The binder covered a surface of dihydroneopterin aldolase from Gammaproteobacteria made up of a short, charged helix, neighbouring strands, and loops bearing small and hydrophobic side chains. All structures and outcomes below were computed, with the predicted interface as the basis for comparison, and none was measured.

Target sequence: MAEPRSYHCGSAKMAHDGTPGGEPVNNAGRITVSRLEIDTIVGAYARERKVLQTIYLDLDIDYDFGPPAASDDLTAAVDYHHLSNQLTRYIQDQQFELLETLTVSSSAFLLEHYPSIRGLTITVHKPSALGSAEQVSASFSQSAT

Starting binder sequence: MSEEAKESIRKALALMDEKAAKDPRLSYSDLVEISNAFATALREASSDSTVQAALEKRERVLAEAIDDSDENVRRLPEILMKLAFLAEDLLQ

Co-folded model of the target and the binder:
Amino acid sequence: MAEPRSYHCGSAKMAHDGTPGGEPVNNAGRITVSRLEIDTIVGAYARERKVLQTIYLDLDIDYDFGPPAASDDLTAAVDYHHLSNQLTRYIQDQQFELLETLTVSSSAFLLEHYPSIRGLTITVHKPSALGSAEQVSASFSQSAT
Amino acid sequence: MSEEAKESIRKALALMDEKAAKDPRLSYSDLVEISNAFATALREASSDSTVQAALEKRERVLAEAIDDSDENVRRLPEILMKLAFLAEDLLQ
């Protein structure tokens, strides 16, 4: 006899298949977003506060692939399209001065708004940072646990 | 560096600031205008190899930019900010 499916619109953080007390299977996986392009005010120098610069982010997003793989349903996954848009708007609104602050605060923002994430690595590339270098990069990793 | 060269640099920086005050996303025509101002100022002001390499990179980007394509638009703001940093350093 097939058990009833949980309602998609009624699932807050997780769907429950009617197996109380069981430990979930951990299928740790990684989504990589490469070279996310963000036009923003960024940097500590006076001119940087006035002229938009383009930065590029690489994101490694670690979370349990079990639920989305079982249902093939976006509502069970980290929606990387929504995440990328939310992060872009966050960074544009904050207008960070330091790349260190940008990576650390962006990691905290993502962990707060996407609680299924188990780990993150955020790398930012700032090609206009130095006249004498191709780019300056900062990388930050954080685990939820 | 002559006072004329310093004033030319200050005028290029002021032009960039004026355009950015209207719109922080500088239009392609504004980017070209500002970059030409920096090129004029910096060629006279400095023979430093870092400055000359940045000016040469500007020339290559402009030669590739037939119109305001997305790639050319992005590369020019990057070079312009680098030129502005180099120009500010020369005023010290």
């Amino acid at each position: 006899m097939a058990e009833p499916r949980s309602y998609h619109c009624g699932s807050a953080k997780m769907a429950h298949d009617g197996t109380p007390g069981g430990e979930p299977v951990n299928n740790a996986g990684r989504i990589t977003v490469s070279r996310l392009e963000i036009d923003t005010i960024v940097g500590a120098y006076a001119r940087e506060r006035k002229v938009l610069q383009t930065i590029y982010l690489d994101l490694d997003i670690d979370y349990d692939f079990g639920p989305p793989a079982a249902s093939d349903d976006l509502t069970a996954a980290v929606d990387y399209h929504h995440l990328s848009n939310q992060l872009t708007r966050y960074i544009q609104d904050q207008q960070f001065e330091l790349l260190e602050t940008l990576t650390v605060s962006s990691s905290a923002f993502l962990l707060e708004h996407y609680p299924s994430i188990r780990g993150l690595t955020i790398t930012v590339h700032k090609p206009s940072a130095l006249g004498s270098a191709e780019q300056v990069s900062a990388s930050f990793s954080q685990s939820a646990t | 560096m002559s006072e004329e060269a310093k004033e030319s640099i200050r005028k290029a920086l002021a032009l960039m600031d004026e355009k950015a005050a209207k719109d922080p996303r500088l239009s392609y025509s504004d980017l070209v205008e500002i970059s030409n101002a920096f090129a004029t100022a910096l060629r006279e002001a400095s023979s430093d190899s870092t400055v000359q390499a940045a000016l040469e990179k500007r020339e290559r980007v402009l030669a590739e930019a037939i119109d305001d394509s997305d790639e050319n638009v992005r590369r020019l703001p990057e070079i312009l900010m680098k030129l502005a940093f180099l120009a500010e350093d020369l005023l010290q």

Each step mutated the binder from the baseline, meaning the best design up to that point.

## Step 1: positions 17 and 85

Applied to the starting design, valine in place of Asp17 and glycine in place of Phe85 were predicted to disfavor binding. In the first helix, Asp17 had formed a salt bridge with target Arg47, while in the fourth, Phe85 had rested against target Tyr45 and Glu48. The variant had no reliable pose, and either the lost charge or the lost ring could have been responsible.

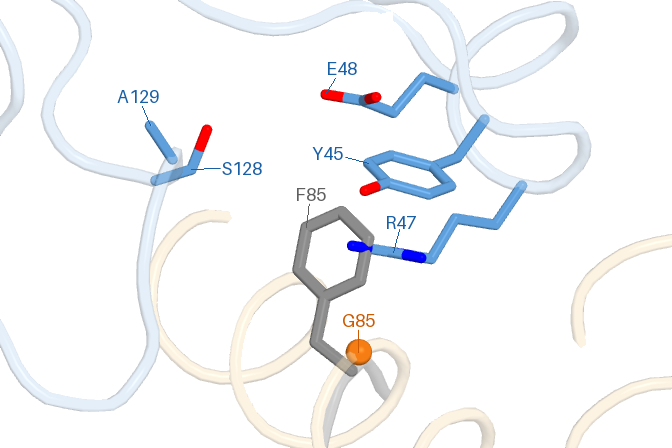
Glycine in place of Phe85 near target Tyr45, Arg47 and Glu48, with the old side chain gray, the new residue orange and the target's residues blue. The close-ups each come from a single predicted structure, whose polar contacts are dashed; the discussion ignores those that don't recur across predictions.

## Step 2: position 84

With glutamate in place of Ala84, the binder's modelled hold on the target was weaker. The fourth-helix alanine had only grazed target Arg47. An acid might seem a natural partner for arginine, but no dependable pose emerged, perhaps because binder Asp17 and Glu88 already paired with that charge.

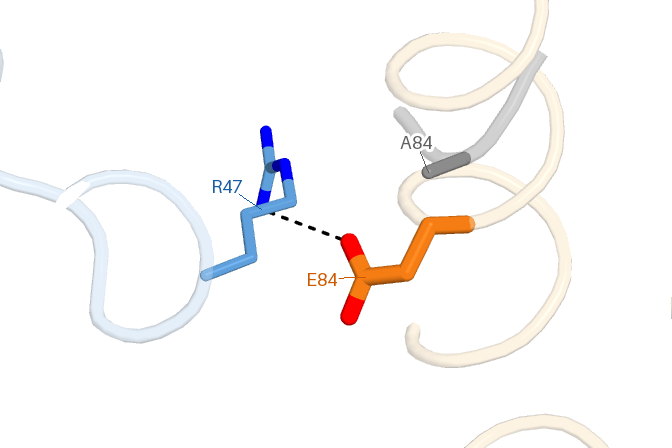
Glutamate in place of Ala84, beside target Arg47.

## Step 3: position 20

Lysine in place of Ala20, compared with the baseline, was predicted to reduce affinity sharply. This first-helix alanine had lain against target Lys50, so a long, positive side chain probably brought both crowding and repulsion. The variant could not be placed with confidence.

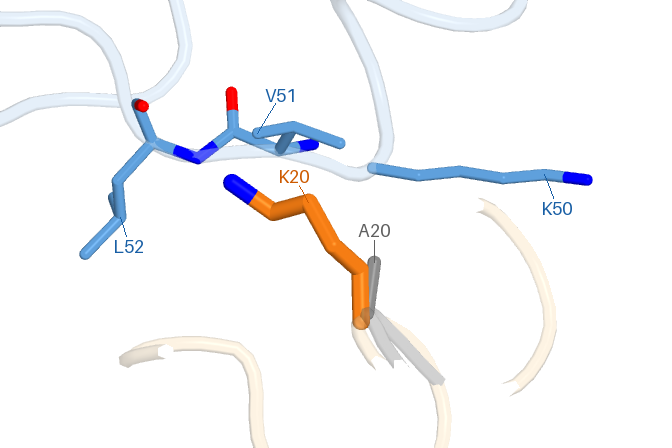
Lysine in place of Ala20, overlaid on the earlier design's pose near target Lys50, Val51 and Leu52.

## Step 4: position 81

Glutamine in place of Met81 undermined the predicted interaction. From the fourth helix, the methionine had contacted target Arg47, Val51, Gln53 and Ser128. Glutamine is similar in length, but its amide is costly to bury, which may explain why the pose became uncertain.

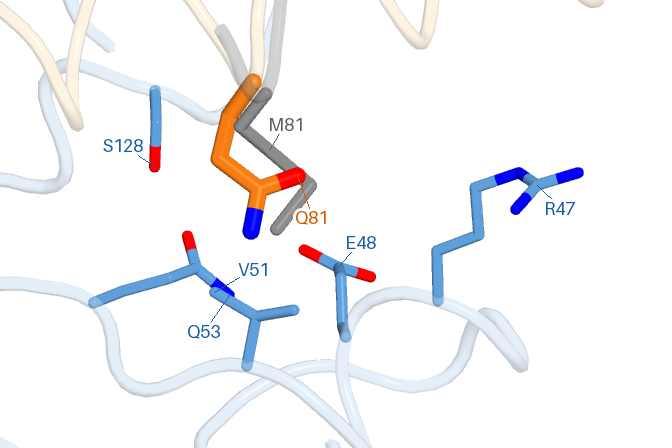
Glutamine in place of Met81, among target Arg47, Val51, Gln53 and Ser128.

## Step 5: position 16

Introduced into the binder, phenylalanine in place of Met16 improved the computed affinity and was carried forward. Both side chains reached from the first helix to target Arg47 and Val51, but the rigid ring plausibly covered them better. Binder Met81 gained contact with target Glu48, and binder Ala84 settled against target Arg47 as binder Leu13 drew away from it.

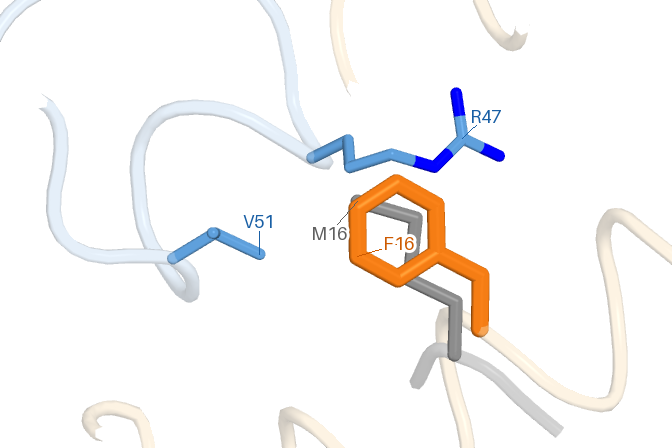
Phenylalanine in place of Met16, beside target Arg47 and Val51.

## Step 6: position 17

Applied to the baseline, arginine in place of Asp17 was predicted to disfavor binding strongly. It replaced the acidic partner of target Arg47 with a like charge, and no credible pose remained. This lone mutation suggested that the salt bridge mattered, consistent with step 1.

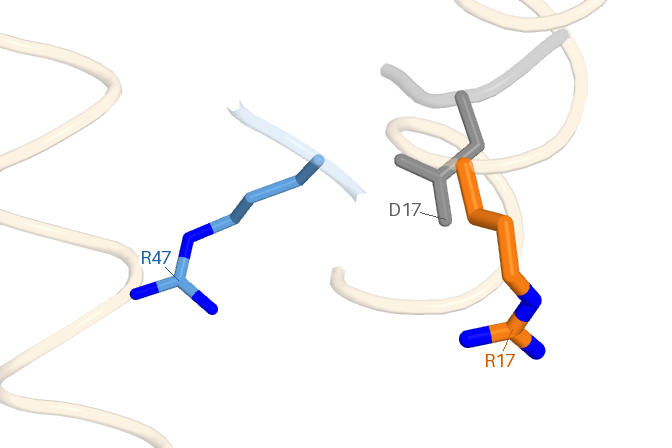
Arginine in place of Asp17, near target Arg47.

## Step 7: position 84

In the variant with methionine in place of Ala84, the predicted hold was stronger, and this became the baseline. Like the alanine, methionine touched target Arg47, but its longer nonpolar chain probably covered more of the arginine without adding charge, unlike the earlier glutamate. Binder Leu13 returned to target Arg47, and binder Leu26 met target Val51. Meanwhile, binder Met81 lost target Arg47 and Glu48, and binder Glu78 lost target Ser128.

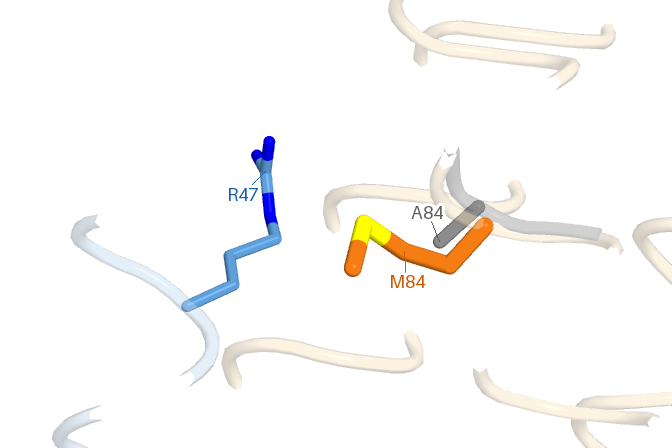
Methionine in place of Ala84, beside target Arg47.

## Step 8: position 85

Histidine in place of Phe85 was predicted to leave affinity about the same and was not retained. Phenylalanine had contacted target Tyr45, Glu48 and Ala129. The smaller, polar ring kept only the Glu48 contact but hydrogen-bonded to the backbone of target Ser128, apparently an even trade.

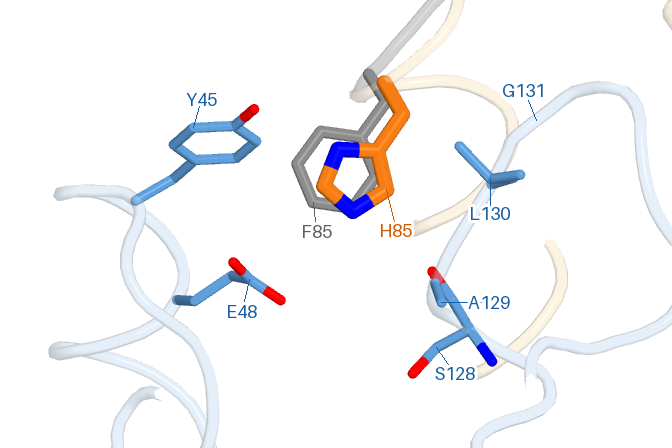
Histidine in place of Phe85, near target Tyr45, Glu48, Ser128 and Ala129.

## Step 9: position 25

With threonine in place of Arg25, the modelled interaction was undermined. The loop arginine had both leaned on target Leu52 and formed a salt bridge with target Asp39. Short, neutral threonine kept only the leucine contact, making the missing ion pair the likely cause.

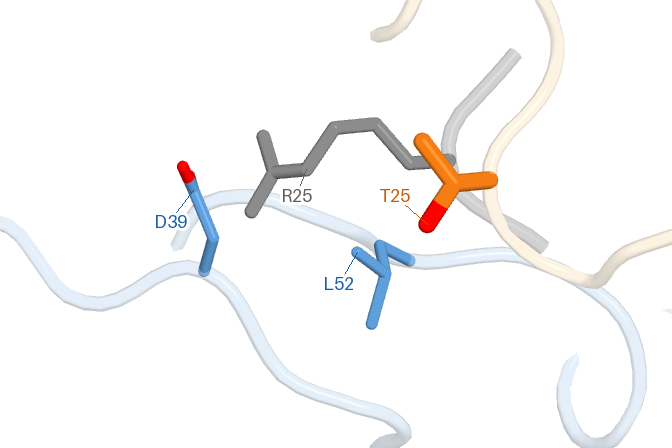
Threonine in place of Arg25, near target Asp39 and Leu52.

## Step 10: positions 26, 78 and 88

Introduced together, phenylalanine in place of Leu26, glutamine in place of Glu78 and arginine in place of Glu88 severely compromised the computed affinity, leaving the pose unresolved. Leu26, in a loop, had touched target Val51, while Glu78, in the fourth helix, had touched target Pro127 close to the like-charged target Glu134. Reversing Glu88, a salt-bridge partner of target Arg47, was a plausible cause, although it was not isolated.

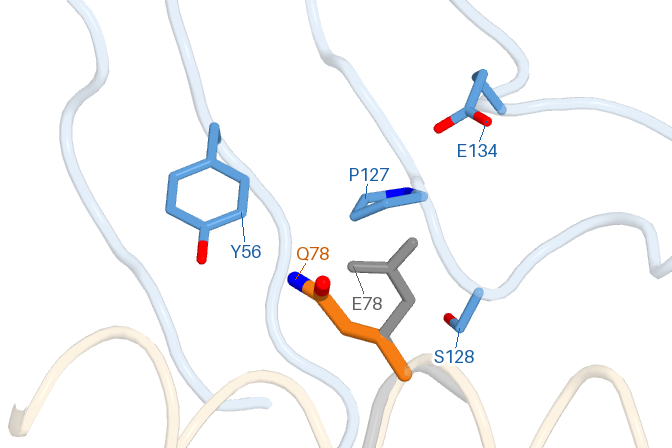
Glutamine in place of Glu78, overlaid on the earlier design's pose near target Tyr56, Pro127 and Glu134.

## Step 11: positions 13 and 16

Applied to the baseline, tryptophan in place of Leu13 and tyrosine in place of Phe16 were predicted to disfavor binding markedly. Both original residues had lain against target Arg47, with Phe16 also meeting target Val51. No trustworthy pose was found, possibly because the bulky indole or the added hydroxyl did not fit this patch.

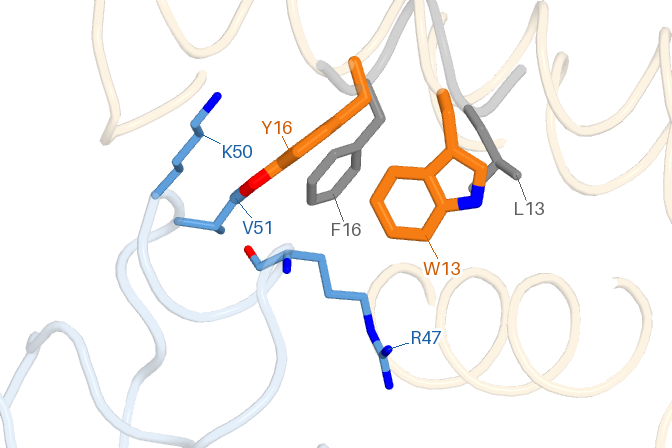
Tryptophan in place of Leu13 and tyrosine in place of Phe16, near target Arg47, Lys50 and Val51.

## Step 12: positions 13, 17 and 24

In the variant with lysine in place of Leu13, asparagine in place of Asp17 and alanine in place of Pro24, the predicted hold was much weaker, with no settled pose. The first two mutations added a positive charge and removed a negative one beside target Arg47. Pro24 had touched target Val51 and made a backbone hydrogen bond with target Leu52, which a more flexible loop might hold less well. These effects could not be separated.

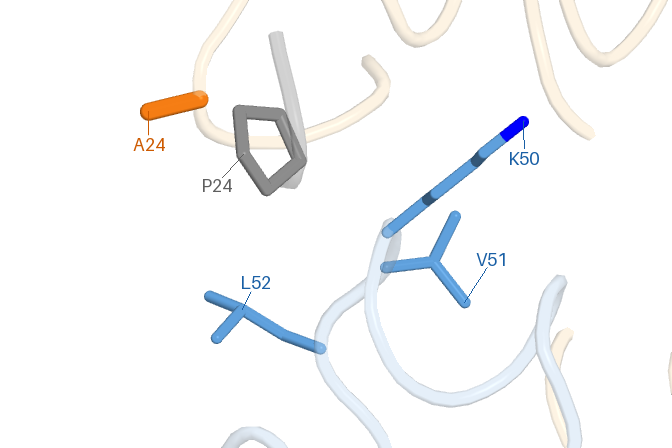
Alanine in place of Pro24, overlaid on the earlier design's pose near target Lys50, Val51 and Leu52.

## Step 13: positions 16, 73 and 78

Methionine in place of Phe16, isoleucine in place of Val73 and arginine in place of Glu78 were together predicted to reduce affinity greatly. Fourth-helix Val73 had made no stable target contact, and arginine might have been expected to suit nearby target Glu134, yet the pose was unreliable. Giving up the ring against target Arg47 and Val51 probably contributed, given step 5, but the other mutations may have too.

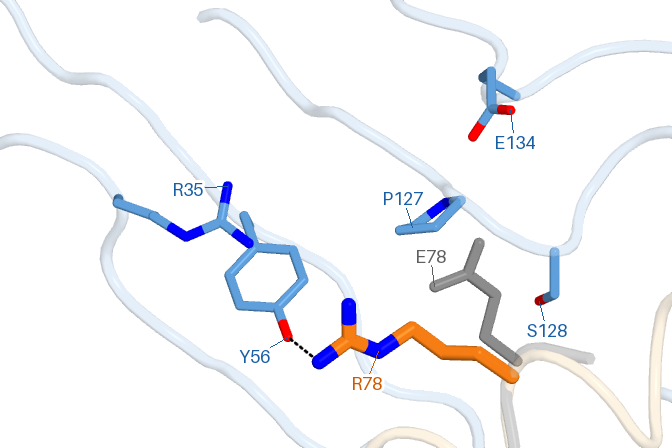
Arginine in place of Glu78, near target Arg35, Tyr56, Pro127 and Glu134.

## Step 14: position 28

Leucine in place of Tyr28 left the modelled interaction essentially undisturbed, and the baseline stood. Neither side chain at this second-helix position engaged the target consistently. A hydrogen bond appeared between binder Glu78 and target Tyr56 without evident benefit.

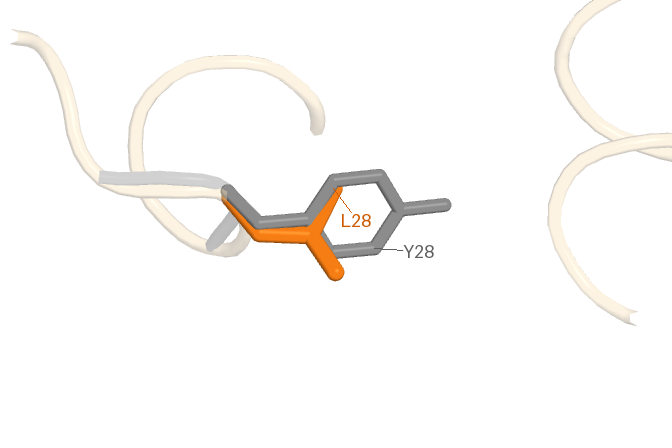
Leucine in place of Tyr28, with no target residue close enough to be drawn.

## Step 15: positions 54, 77 and 85

Introduced together, serine in place of Ala54, valine in place of Pro77 and histidine in place of Phe85 improved the predicted affinity, and all were carried forward. Positions 54 and 77, in the third and fourth helices, had lacked lasting target contacts. Ser54 now hydrogen-bonded to the backbone of target Gly131, Val77 brushed target Leu52 and Gln53, and His85 kept only its contact with target Glu48.

Binder Arg74 also gained a salt bridge with target Asp39 and contact with target Thr54, while binder Met81 lost target Val51. Because histidine alone had been neutral, the gain probably involved the serine, the valine or the combination.

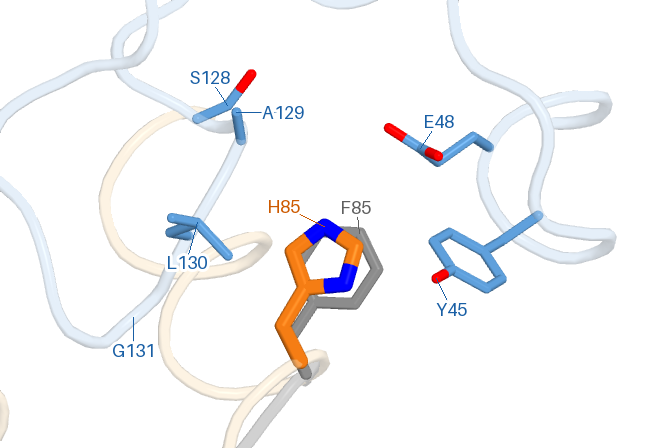
Histidine in place of Phe85, near target Tyr45, Glu48, Ser128 and Gly131.

## Step 16: positions 16 and 55

Applied to the baseline, methionine in place of Phe16 and valine in place of Leu55 were predicted to disfavor binding. Methionine still met target Arg47 and Val51, and third-helix position 55 stayed without a regular target partner. However, binder Thr50 lost target Ser132, and binder Arg74 lost its bridge to target Asp39. The result fitted the earlier preference for phenylalanine, although the valine may have contributed.

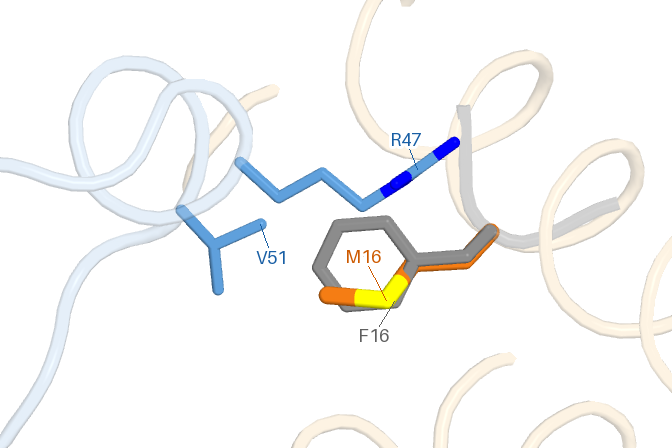
Methionine in place of Phe16, beside target Arg47 and Val51.

## Step 17: positions 74, 81 and 82

With glutamine in place of Arg74, leucine in place of Met81 and glutamate in place of Lys82, all in the fourth helix, the computed hold was far weaker. Gln74 hydrogen-bonded to target Tyr56 but lacked the salt bridges to target Glu37 and Asp39. Leu81 exchanged target Ser128 for Arg47, Glu48 and Val51. Lys82 had hydrogen-bonded to the backbone of target Pro127, Ala133 and Glu134, whereas Glu82, unable to donate such bonds, only skimmed target Gly131.

Binder Thr50, Ser54 and His85 lost contacts too. New ones, including a bridge from binder Asp17 to target Lys50, apparently could not offset the loss of the basic side chains, though no mutation was tested alone.

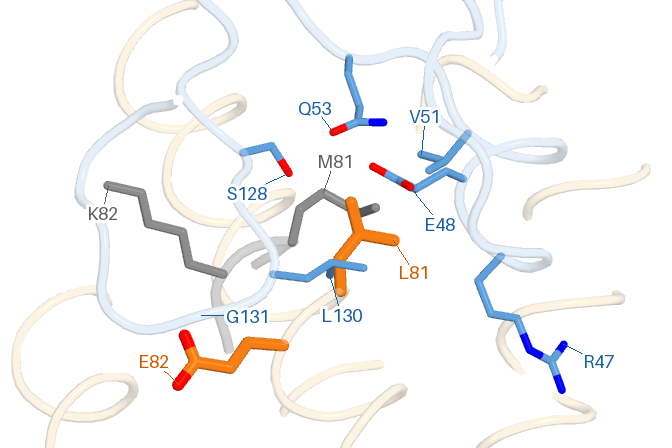
Leucine in place of Met81 and glutamate in place of Lys82, near target Val51, Gln53, Ser128 and Gly131.

## Step 18: positions 31 and 49

Glycine in place of Leu31 and proline in place of Ser49, compared with the baseline, were predicted to enhance affinity, and both were kept. These positions, in the second and third helices, had no persistent target contact before or after, so the contacts did not explain the gain.

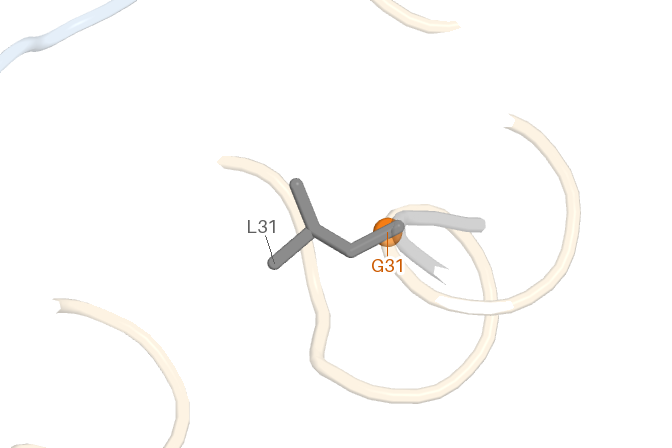
Glycine in place of Leu31, with no target residue within drawing range.

## Step 19: positions 6, 11 and 48

With arginine in place of Lys6, arginine in place of Lys11 and serine in place of Asp48, the predicted interaction was largely undisturbed, and none was retained. The first-helix mutations conserved charge, and neither they nor loop position 48 steadily touched the target, which probably explained the indifference.

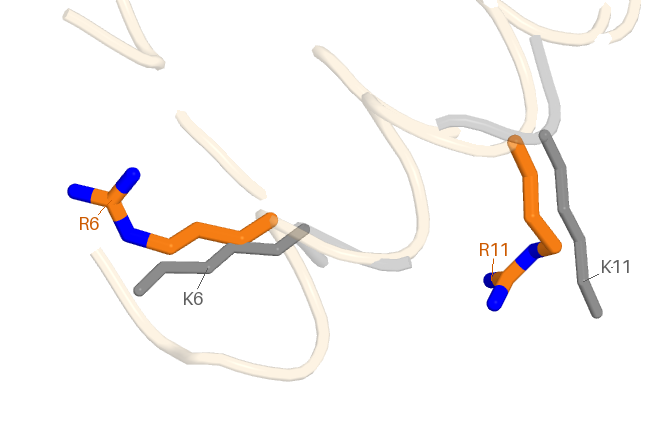
Arginine in place of Lys6 and of Lys11, with no target residue near enough to be shown.

## The resulting design

The design from step 18 was the best overall, with a confidently modelled interface and far better predicted binding than the start. It carried Phe16, Gly31, Pro49, Ser54, Val77, Met84 and His85.

Final binder sequence: MSEEAKESIRKALALFDEKAAKDPRLSYSDGVEISNAFATALREASSDPTVQASLEKRERVLAEAIDDSDENVRRLVEILMKLMHLAEDLLQ

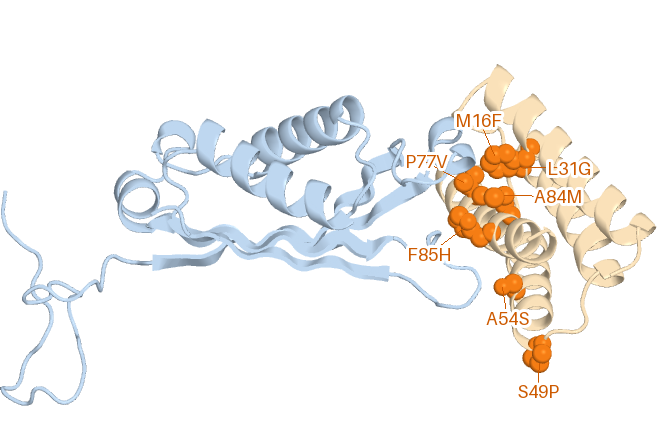
The whole final complex, with the target pale blue, the binder pale orange and the side chains that differ from the start as orange spheres.

The predictions favored surrounding target Arg47 with nonpolar binder side chains (Leu13, Phe16 and Met84) and pairing its charge with binder Asp17 and Glu88. They also favored a small binder residue at position 20 against target Lys50, methionine over glutamine at binder position 81, and arginine at binder position 25 facing target Asp39. Binder position 85 accepted either phenylalanine or histidine.

Less directly, the favored designs used binder Arg74 against target Glu37, Lys57 against target Glu134, and the backbone of Pro24 against target Leu52. Binder Lys82 and Ser54 supplied hydrogen-bond donors to the backbone of the target loop from Pro127 to Glu134. The predictions argued against positive charge facing target Arg47 or Lys50, an extra acid at binder position 84 and, on evidence from combined mutations only, enlarging binder residues 13 and 16 further or removing the basic side chains at 74 and 82.